# Substitutions in a minibinder against an AraC effector-binding domain

The target is an AraC effector-binding domain-containing protein from Pseudoalteromonas, possibly a single domain of it.

Target sequence: MEVKTFAPRQVVGISTRTNNHYEQTEGEGHIIQLWQTFNQRYTPLLNQGATLYGIYSHYESDHHGDFKATVATDAAELIAHADKDQALQPQQLNAGRYLSFAAQGEMPQTVIRLWELVWRYFEQTDCPYQRAYLQDIEIYHHSDEVEIAISIL

Starting binder, 68 residues in three helices: MKFKEELKKMLKNGEFSPRGLLAMFSAYLRIKRQMKERGEDPKEIEKFLEEMKEEFKKAYKEYKEKNQ

Structure prediction before any mutation:
Amino acid sequence: MEVKTFAPRQVVGISTRTNNHYEQTEGEGHIIQLWQTFNQRYTPLLNQGATLYGIYSHYESDHHGDFKATVATDAAELIAHADKDQALQPQQLNAGRYLSFAAQGEMPQTVIRLWELVWRYFEQTDCPYQRAYLQDIEIYHHSDEVEIAISIL
Amino acid sequence: MKFKEELKKMLKNGEFSPRGLLAMFSAYLRIKRQMKERGEDPKEIEKFLEEMKEEFKKAYKEYKEKNQ
């Protein structure tokens, strides 16, 4: 676990708006559809070293709890392709302070344990950090590695 | 339903990035946590995660053995 200050970085990707109701209803999950689209259309254009980002942002505090989910990359080959594909939109990894949790190992157990750590850390009494709810970023450099960066005040 | 079968088909055809599958799995772990924090019943999300977990283990193992 580490406090990181990220510099702003431009990425390209696709986004959807969703909420917990859509995601728990079979056949209406927006995040699955987002990744299906990305995998069919863009994954074949990427080399294996490309970094993938999952970005969660634009949180609403209403009773629906809507948020934006984005899949993106800063891979040069996809950035170059964006001029030819209007569905790919510029996105930005926001600069700021993040509490970063990272792990490497056998999946999916490693990511399950990592999320348990993230959850328990913010639930602790007198947690020294507060979530900002600006932009939260999941970073995938390799298939056995995950970083979860939670925006903090 | 059909979506689980479509996911299995995509994995079997090799058309799917292991990082993409990991990211989808992680997204649903995030949703499960958010639902619990709100006092919502995450039963359907837990069912989907369990179905994906089995298929993800297979796909991840094959990828690691092939591309280490």
């Amino acid at each position: 676990m580490e406090v990181k200050t990220f510099a702003p970085r431009q990425v390209v990707g696709i986004s959807t708006r969703t909420n917990n109701h859509y995601e728990q209803t079979e056949g209406e999950g927006h995040i699955i559809q987002l990744w299906q689209t990305f995998n069919q259309r863009y994954t074949p254009l990427l080399n294996q070293g490309a970094t993938l980002y999952g970005i969660y942002s634009h949180y609403e505090s209403d009773h629906h709890g809507d948020f934006k989910a984005t899949v993106a990359t800063d891979a040069a080959e996809l950035i170059a392709h964006a001029d030819k594909d209007q569905a790919l939109q510029p996105q930005q990894l926001n600069a700021g302070r993040y509490l970063s949790f990272a792990a490497q190992g056998e999946m999916p157990q490693t990511v399950i344990r990592l999320w348990e750590l993230v959850w328990r850390y913010f639930e602790q009494t007198d947690c020294p950090y507060q979530r900002a709810y600006l932009q939260d970023i999941e970073i995938y450099h390799h298939s056995d590695e995950v970083e979860i960066a939670i925006s903090i005040l | 339903m059909k979506f689980k079968e479509e996911l299995k088909k995509m994995l079997k055809n090799g058309e799917f990035s292991p990082r993409g599958l990991l990211a989808m799995f992680s997204a649903y772990l995030r949703i499960k946590r958010q639902m619990k924090e709100r006092g919502e019943d995450p039963k359907e999300i837990e069912k989907f995660l369990e179905e994906m977990k089995e298929e993800f283990k297979k796909a991840y193992k094959e990828y690691k053995e092939k591309n280490q």

The target's site combines aromatic and aliphatic residues (I32, W35, V111, W115, W119, Y140), charged groups (R131, E138) and loops around A50 and H141. Binder helix 2 supplies most of the starting interface. All structures and binding outcomes here are computed, not measured. Each round modifies the template, the best design so far.

## Round 1: R33Y, K64P

One would expect the R33Y/K64P variant to bind more tightly than the starting design. Binder R33 lies against target W115 and W119, near the like-charged R131. Tyrosine keeps the tryptophan contacts without the charge, plausibly relieving repulsion, and binder E37 gains a hydrogen bond to target Y133. Position 64 makes no steady contact before or after, although its contribution cannot be excluded. Both substitutions enter the template.

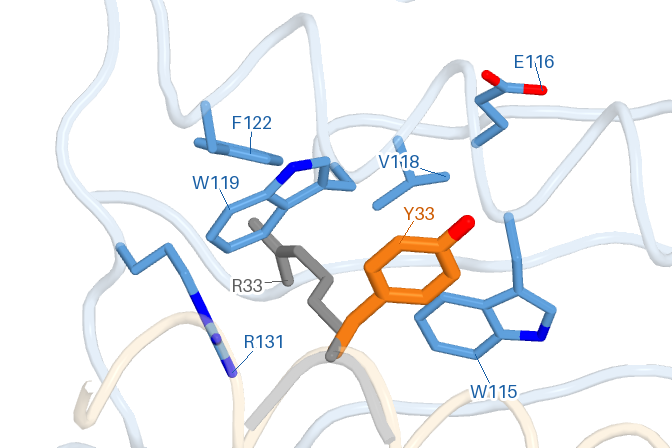
R33Y beside target W115, W119 and R131, with the old side chain gray, the new one orange and target residues blue. The close-ups each come from a single predicted structure, whose polar contacts are dashed; the discussion ignores those that don't recur across predictions.

## Round 2: M35S, E65W

M35S with E65W is likely detrimental to binding relative to the template. The short serine loses methionine's packing against target N20 and Q24. Binder W65 rests on target S143 and hydrogen-bonds to it through the backbone, but the pose shifts and binder S26 loses its bond to target E138. The template stands.

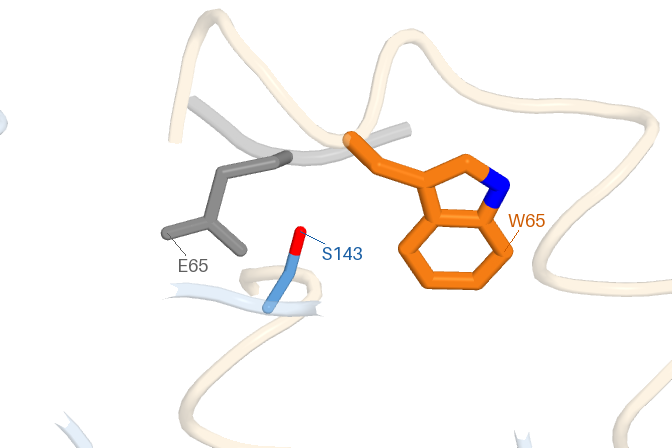
E65W beside target S143.

## Round 3: R19M, Q34L, I45V, F56V

With R19M, Q34L, I45V and F56V, the binder is predicted to bind far less strongly. The variant cannot be placed reliably, so only the old contacts offer clues. Binder R19 hydrogen-bonds to the backbone of target A50, Y140 and H141, and binder Q34 to target N20; methionine and leucine cannot donate such bonds. The valines also shrink side chains that meet target Q24, M107 and P108. The set is discarded.

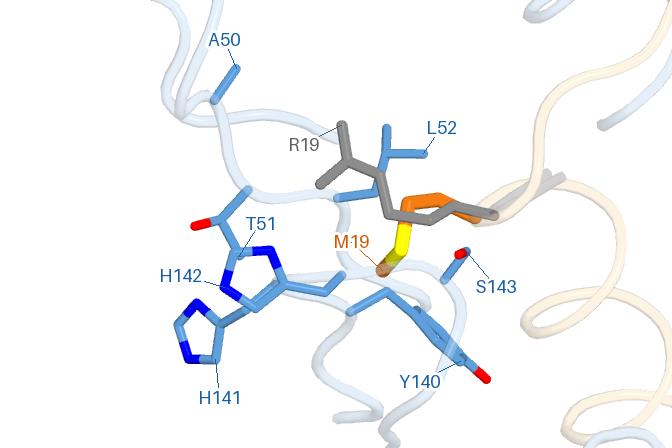
R19M, with the variant overlaid on the earlier pose, near target A50, Y140 and H141.

## Round 4: S17E, I45V, K53Q, K57L

For the S17E/I45V/K53Q/K57L variant, binding probably persists about unchanged. Binder E17 settles against target T43, binder V45 still reaches target Q24, and binder Q53 and L57 touch target P108. These positions appear tolerant, making I45V an unlikely main cause of the loss in round 3. The template is retained.

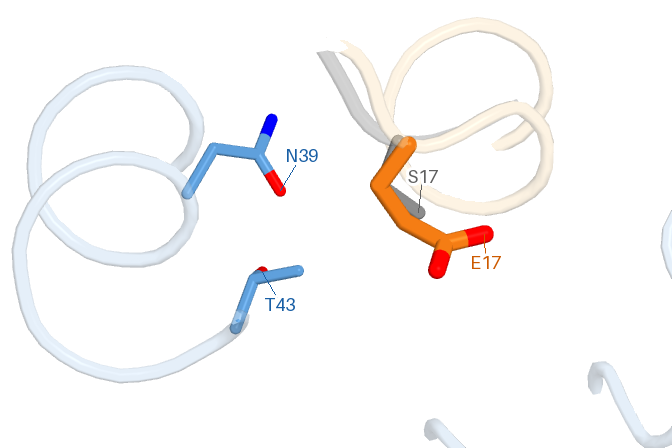
S17E beside target N39 and T43.

## Round 5: M1L, R38F

The binder bearing M1L and R38F is expected to hold the target less well than the template. Binder R38 hydrogen-bonds to the backbone of target H63 and G65, whereas phenylalanine finds no steady partner. Binder L1 only grazes target E26, where methionine packed, and the pose shifts. Neither substitution is kept.

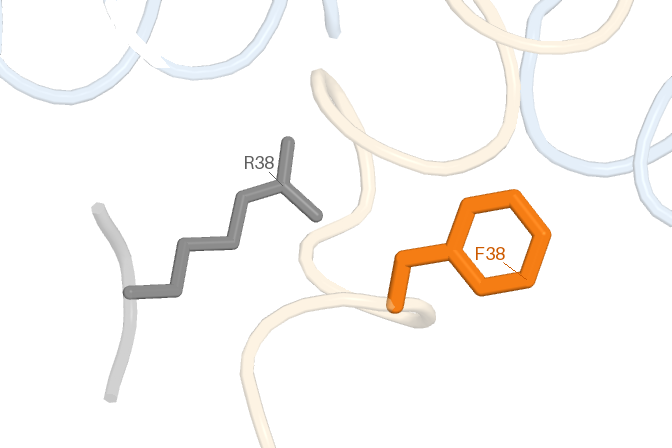
R38F, with the old binder overlaid on the new pose and no target residue near enough to draw.

## Round 6: G20V, A23M, M24L, F56Y

One would expect the G20V/A23M/M24L/F56Y variant to bind more tightly than the template. Binder A23 touches target W35 and Y140; methionine keeps these and extends to target L52, Y53 and V71. Binder V20 adds packing against target W35 and N39. Binder L24 preserves the contacts with target I32 and W35, while binder Y56 keeps target P108 but loses M107.

Fuller occupation of the hydrophobic pocket beside target W35 is a plausible explanation, although no substitution is tested alone. All four join the template.

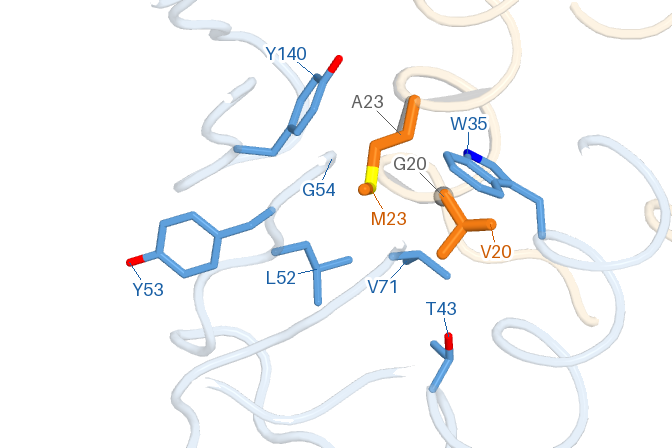
A23M and G20V among target W35, L52, Y53, V71 and Y140.

## Round 7: R19Y, Y33K

R19Y with Y33K is likely very detrimental to binding. Binder Y19 bonds to the backbone of target S143, but gives up arginine's bonds to the backbone of target Q48, A50, Y140 and H141. A lone hydroxyl presumably cannot replace the branched guanidinium donor. Binder K33 forms a salt bridge with target E123 and leaves target W115. The template is unchanged.

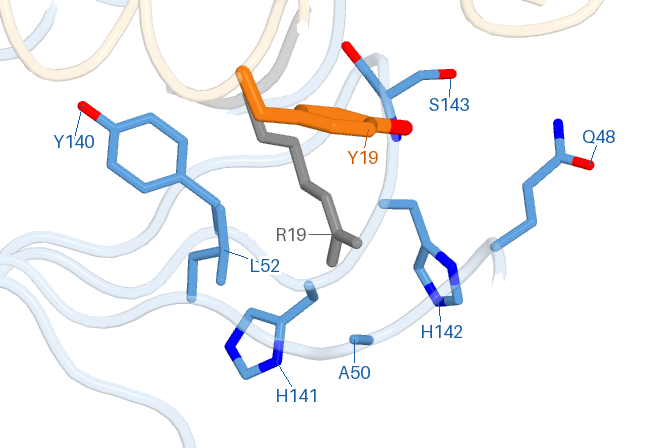
R19Y near target Q48, A50, H142 and S143.

## Round 8: L7Q, Y33K

With L7Q and Y33K, the binder is predicted to bind less strongly. Binder Q7 packs against target I32, which leucine only brushed. Binder K33 again trades target W115 for the E123 salt bridge, and the pose shifts. The milder loss than in round 7 suggests that R19Y does harm there. This pair is also dropped.

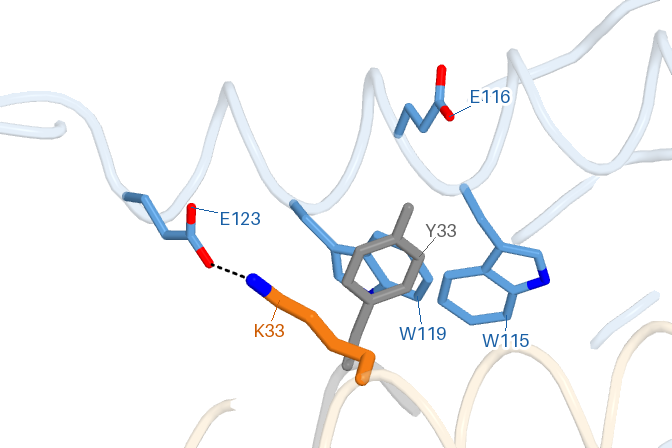
Y33K beside target W115, W119 and E123.

## Round 9: F3Y, L7A, L22A, K36S

For the F3Y/L7A/L22A/K36S variant, binding probably deteriorates sharply. Binder A22 retains target Y140 but no longer reaches M107 or V111. Binder S36 loses target W119, and binder A7 has no steady contact. Binder Y3 adds packing on target E23, apparently too little to offset the shortened side chains. The template stands.

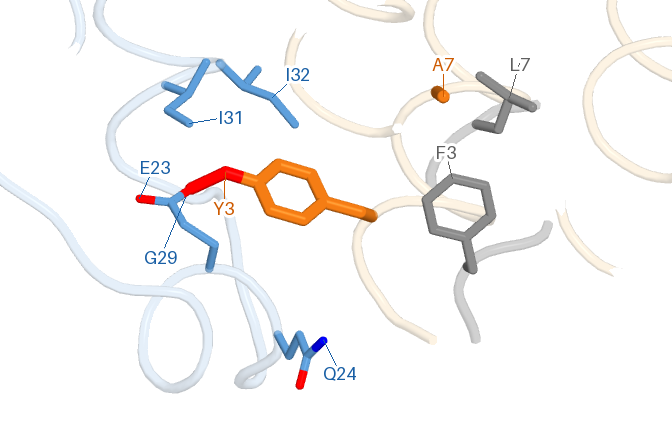
F3Y and L7A near target E23 and I32, with the old binder overlaid on the new pose.

## Round 10: M1T, K9M, Y33L, Q34M

The binder bearing M1T, K9M, Y33L and Q34M is expected to hold the target far less well than the template. Binder M34 exchanges a hydrogen bond to target N20 for packing on F67, binder M9 loses target Q36, and binder T1 gains target E26. Binder L33 still touches target W115 and W119, though perhaps less effectively than a ring. The contacts single out no cause, and nothing is carried forward.

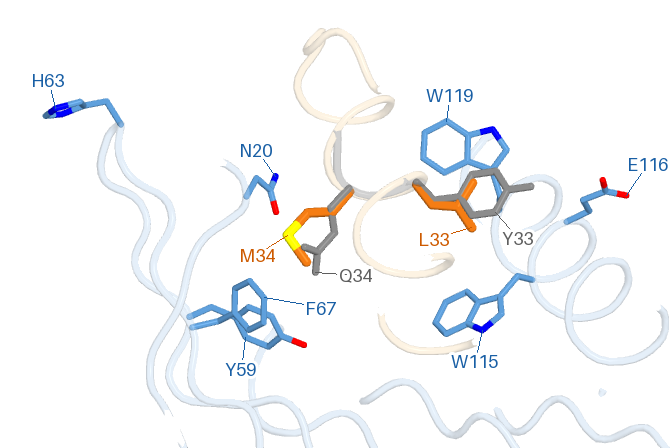
Y33L and Q34M near target N20, F67, W115 and W119.

## Round 11: Y33K, Q34R

One would expect the Y33K/Q34R variant to bind more weakly than the template. Binder K33 once more gains target E123 at the expense of W115. Binder R34 leaves target N20 for the G65 backbone and F67, and binder R30 loses its salt bridge to target E138. The new polar contacts seem not to repay these losses, and the template is retained.

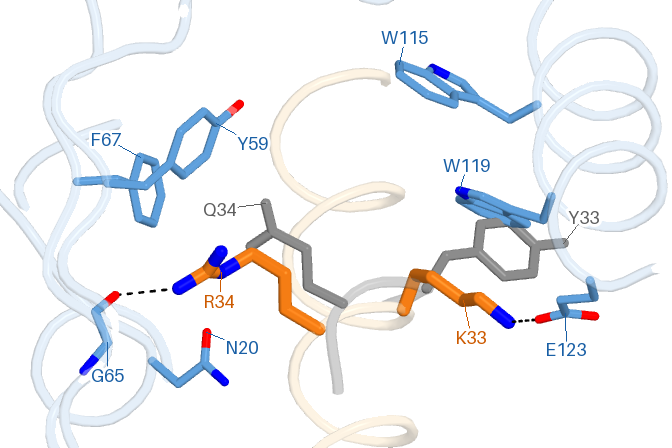
Q34R and Y33K near target N20, G65, W115 and E123.

## Round 12: K2D, L22F, M23L, L29V

The combination of K2D, L22F, M23L and L29V is likely very detrimental to binding. Binder D2 places a negative charge beside target E26. Binder L23 loses target L52 and V71 while meeting G54 and E138, binder F22 trades target V111 for P108, and binder V29 retains only target I112. Binder S26 also loses its bonds to target W115 and Y140. Shape appears to matter here as well as hydrophobicity. The set is discarded.

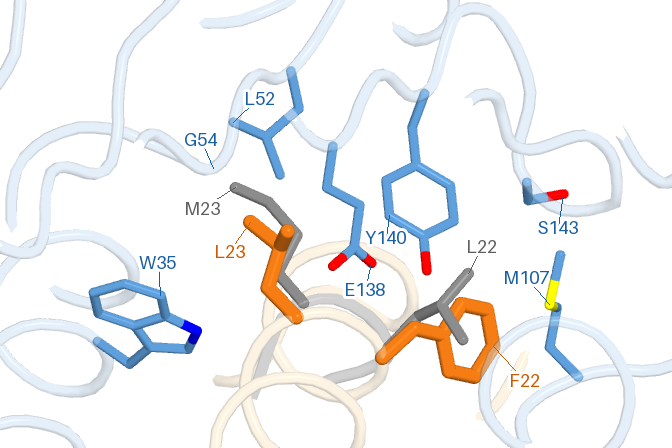
M23L and L22F among target W35, L52, M107 and Y140.

## Round 13: F16Y, S17N

With F16Y and S17N, the binder is predicted to bind far less strongly. Binder Y16 makes firmer contact with target N39, and binder N17 preserves serine's contacts with target N39 and T43. Elsewhere, binder F3 loses target E26 and I32, and binder R19 loses its bond to target Q48. The local contacts do not explain so large a drop. Neither substitution is kept.

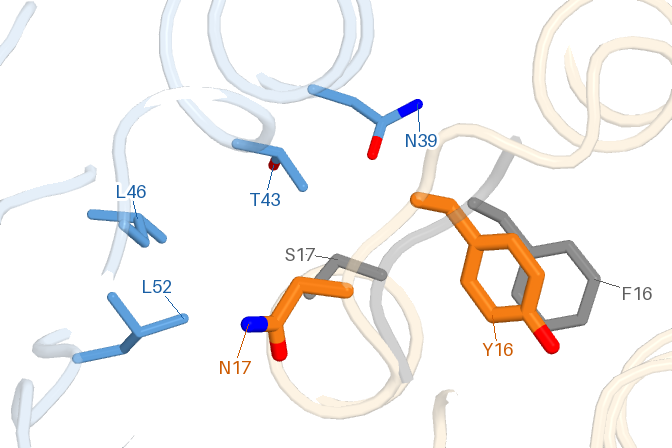
S17N and F16Y beside target N39 and T43.

## Round 14: K2Y, S17H, M23V, E40N

For the K2Y/S17H/M23V/E40N variant, binding probably deteriorates sharply. Binder positions 2 and 17 keep their partners, and position 40 has little contact to lose. Binder V23, however, reaches only target W35 and Y140, as alanine did, and the pose shifts. This fits a pocket that favors methionine's length. The template stands.

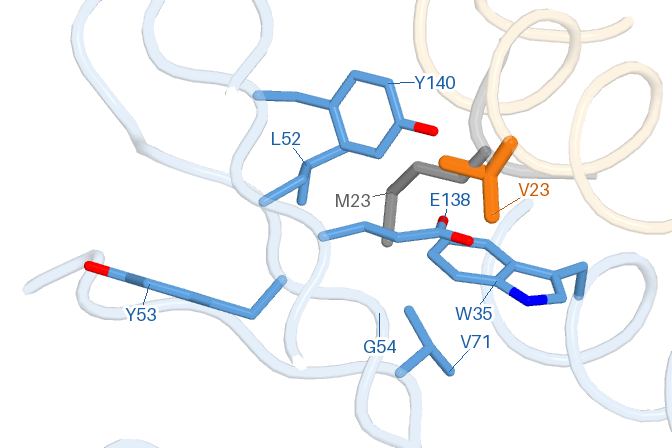
M23V among target W35, L52, Y53, V71 and Y140.

## Round 15: L7H, R19K, R30E, E37R

The binder bearing L7H, R19K, R30E and E37R is expected to hold the target far less well than the template. Binder K19 keeps arginine's backbone bonds except that to target Y140. Binder E30 bonds to target W119 but forfeits the E138 salt bridge and packing on target Y56 and W115, plausibly because the two carboxylates repel. Binder H7 and R37 find hydrogen bonds to target E23 and H63, respectively, in a shifted pose. The set is dropped.

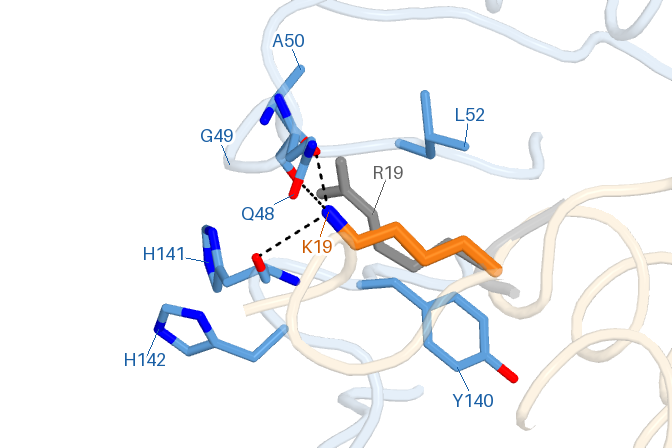
R19K near target Q48, A50, Y140 and H141.

## Round 16: F3I, L7V, L22E, S26L

One would expect the F3I/L7V/L22E/S26L variant to bind far more weakly than the template. Binder L26 packs against target W115, E138 and Y140 but cannot reproduce serine's hydrogen bonds to them. Binder E22 brings charge to a hydrophobic patch and loses target V111 and Y140. Binder I3 and V7 merely graze target I32. The template is retained.

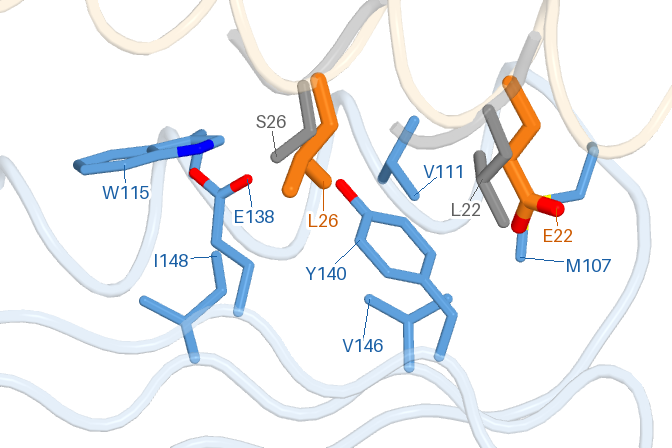
S26L and L22E among target M107, V111, W115, E138 and Y140.

## The resulting design

The best design is that of round 6, carrying G20V, A23M, M24L, R33Y, F56Y and K64P. It is predicted to bind far better than the starting design, with a confidently modelled interface.

Final sequence: MKFKEELKKMLKNGEFSPRVLLMLFSAYLRIKYQMKERGEDPKEIEKFLEEMKEEYKKAYKEYPEKNQ

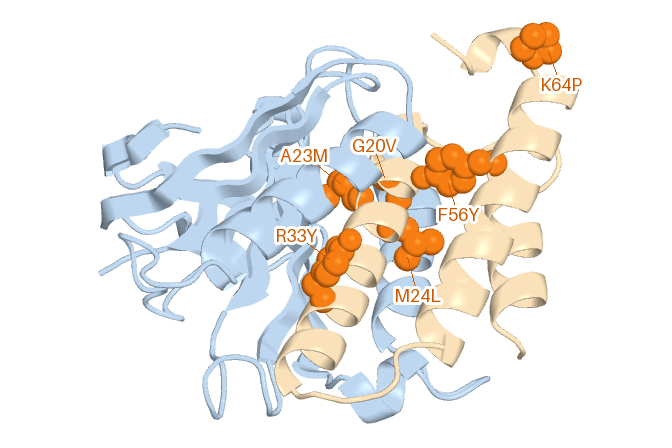
The final complex, with the target pale blue, the binder pale orange and side chains that differ from the start as orange spheres.

## What the predictions favor

Because substitutions always come in groups, preferences at single positions are inferences. Binder helix 2 carries the interface. The predictions favor a long, unbranched hydrophobic residue such as methionine at 23, flanked by valine at 20 and leucine at 24, around target W35. They also favor leucines at 22 and 29 against target V111, and an uncharged aromatic ring at 33 against target W115 and W119.

The favored polar residues are arginine at 19 for the target backbone around A50 and H141, a small hydroxyl at 26 and a positive charge at 30 for target E138, glutamine at 34 for target N20, and arginine at 38 for the target loop around H64.

Binder positions 45, 53 and 57 appear more forgiving. The predictions disfavor shortening the central hydrophobic side chains, placing acids at 22 or 30, replacing the hydrogen-bonding residues with nonpolar ones, and trading the ring at 33 for a salt bridge.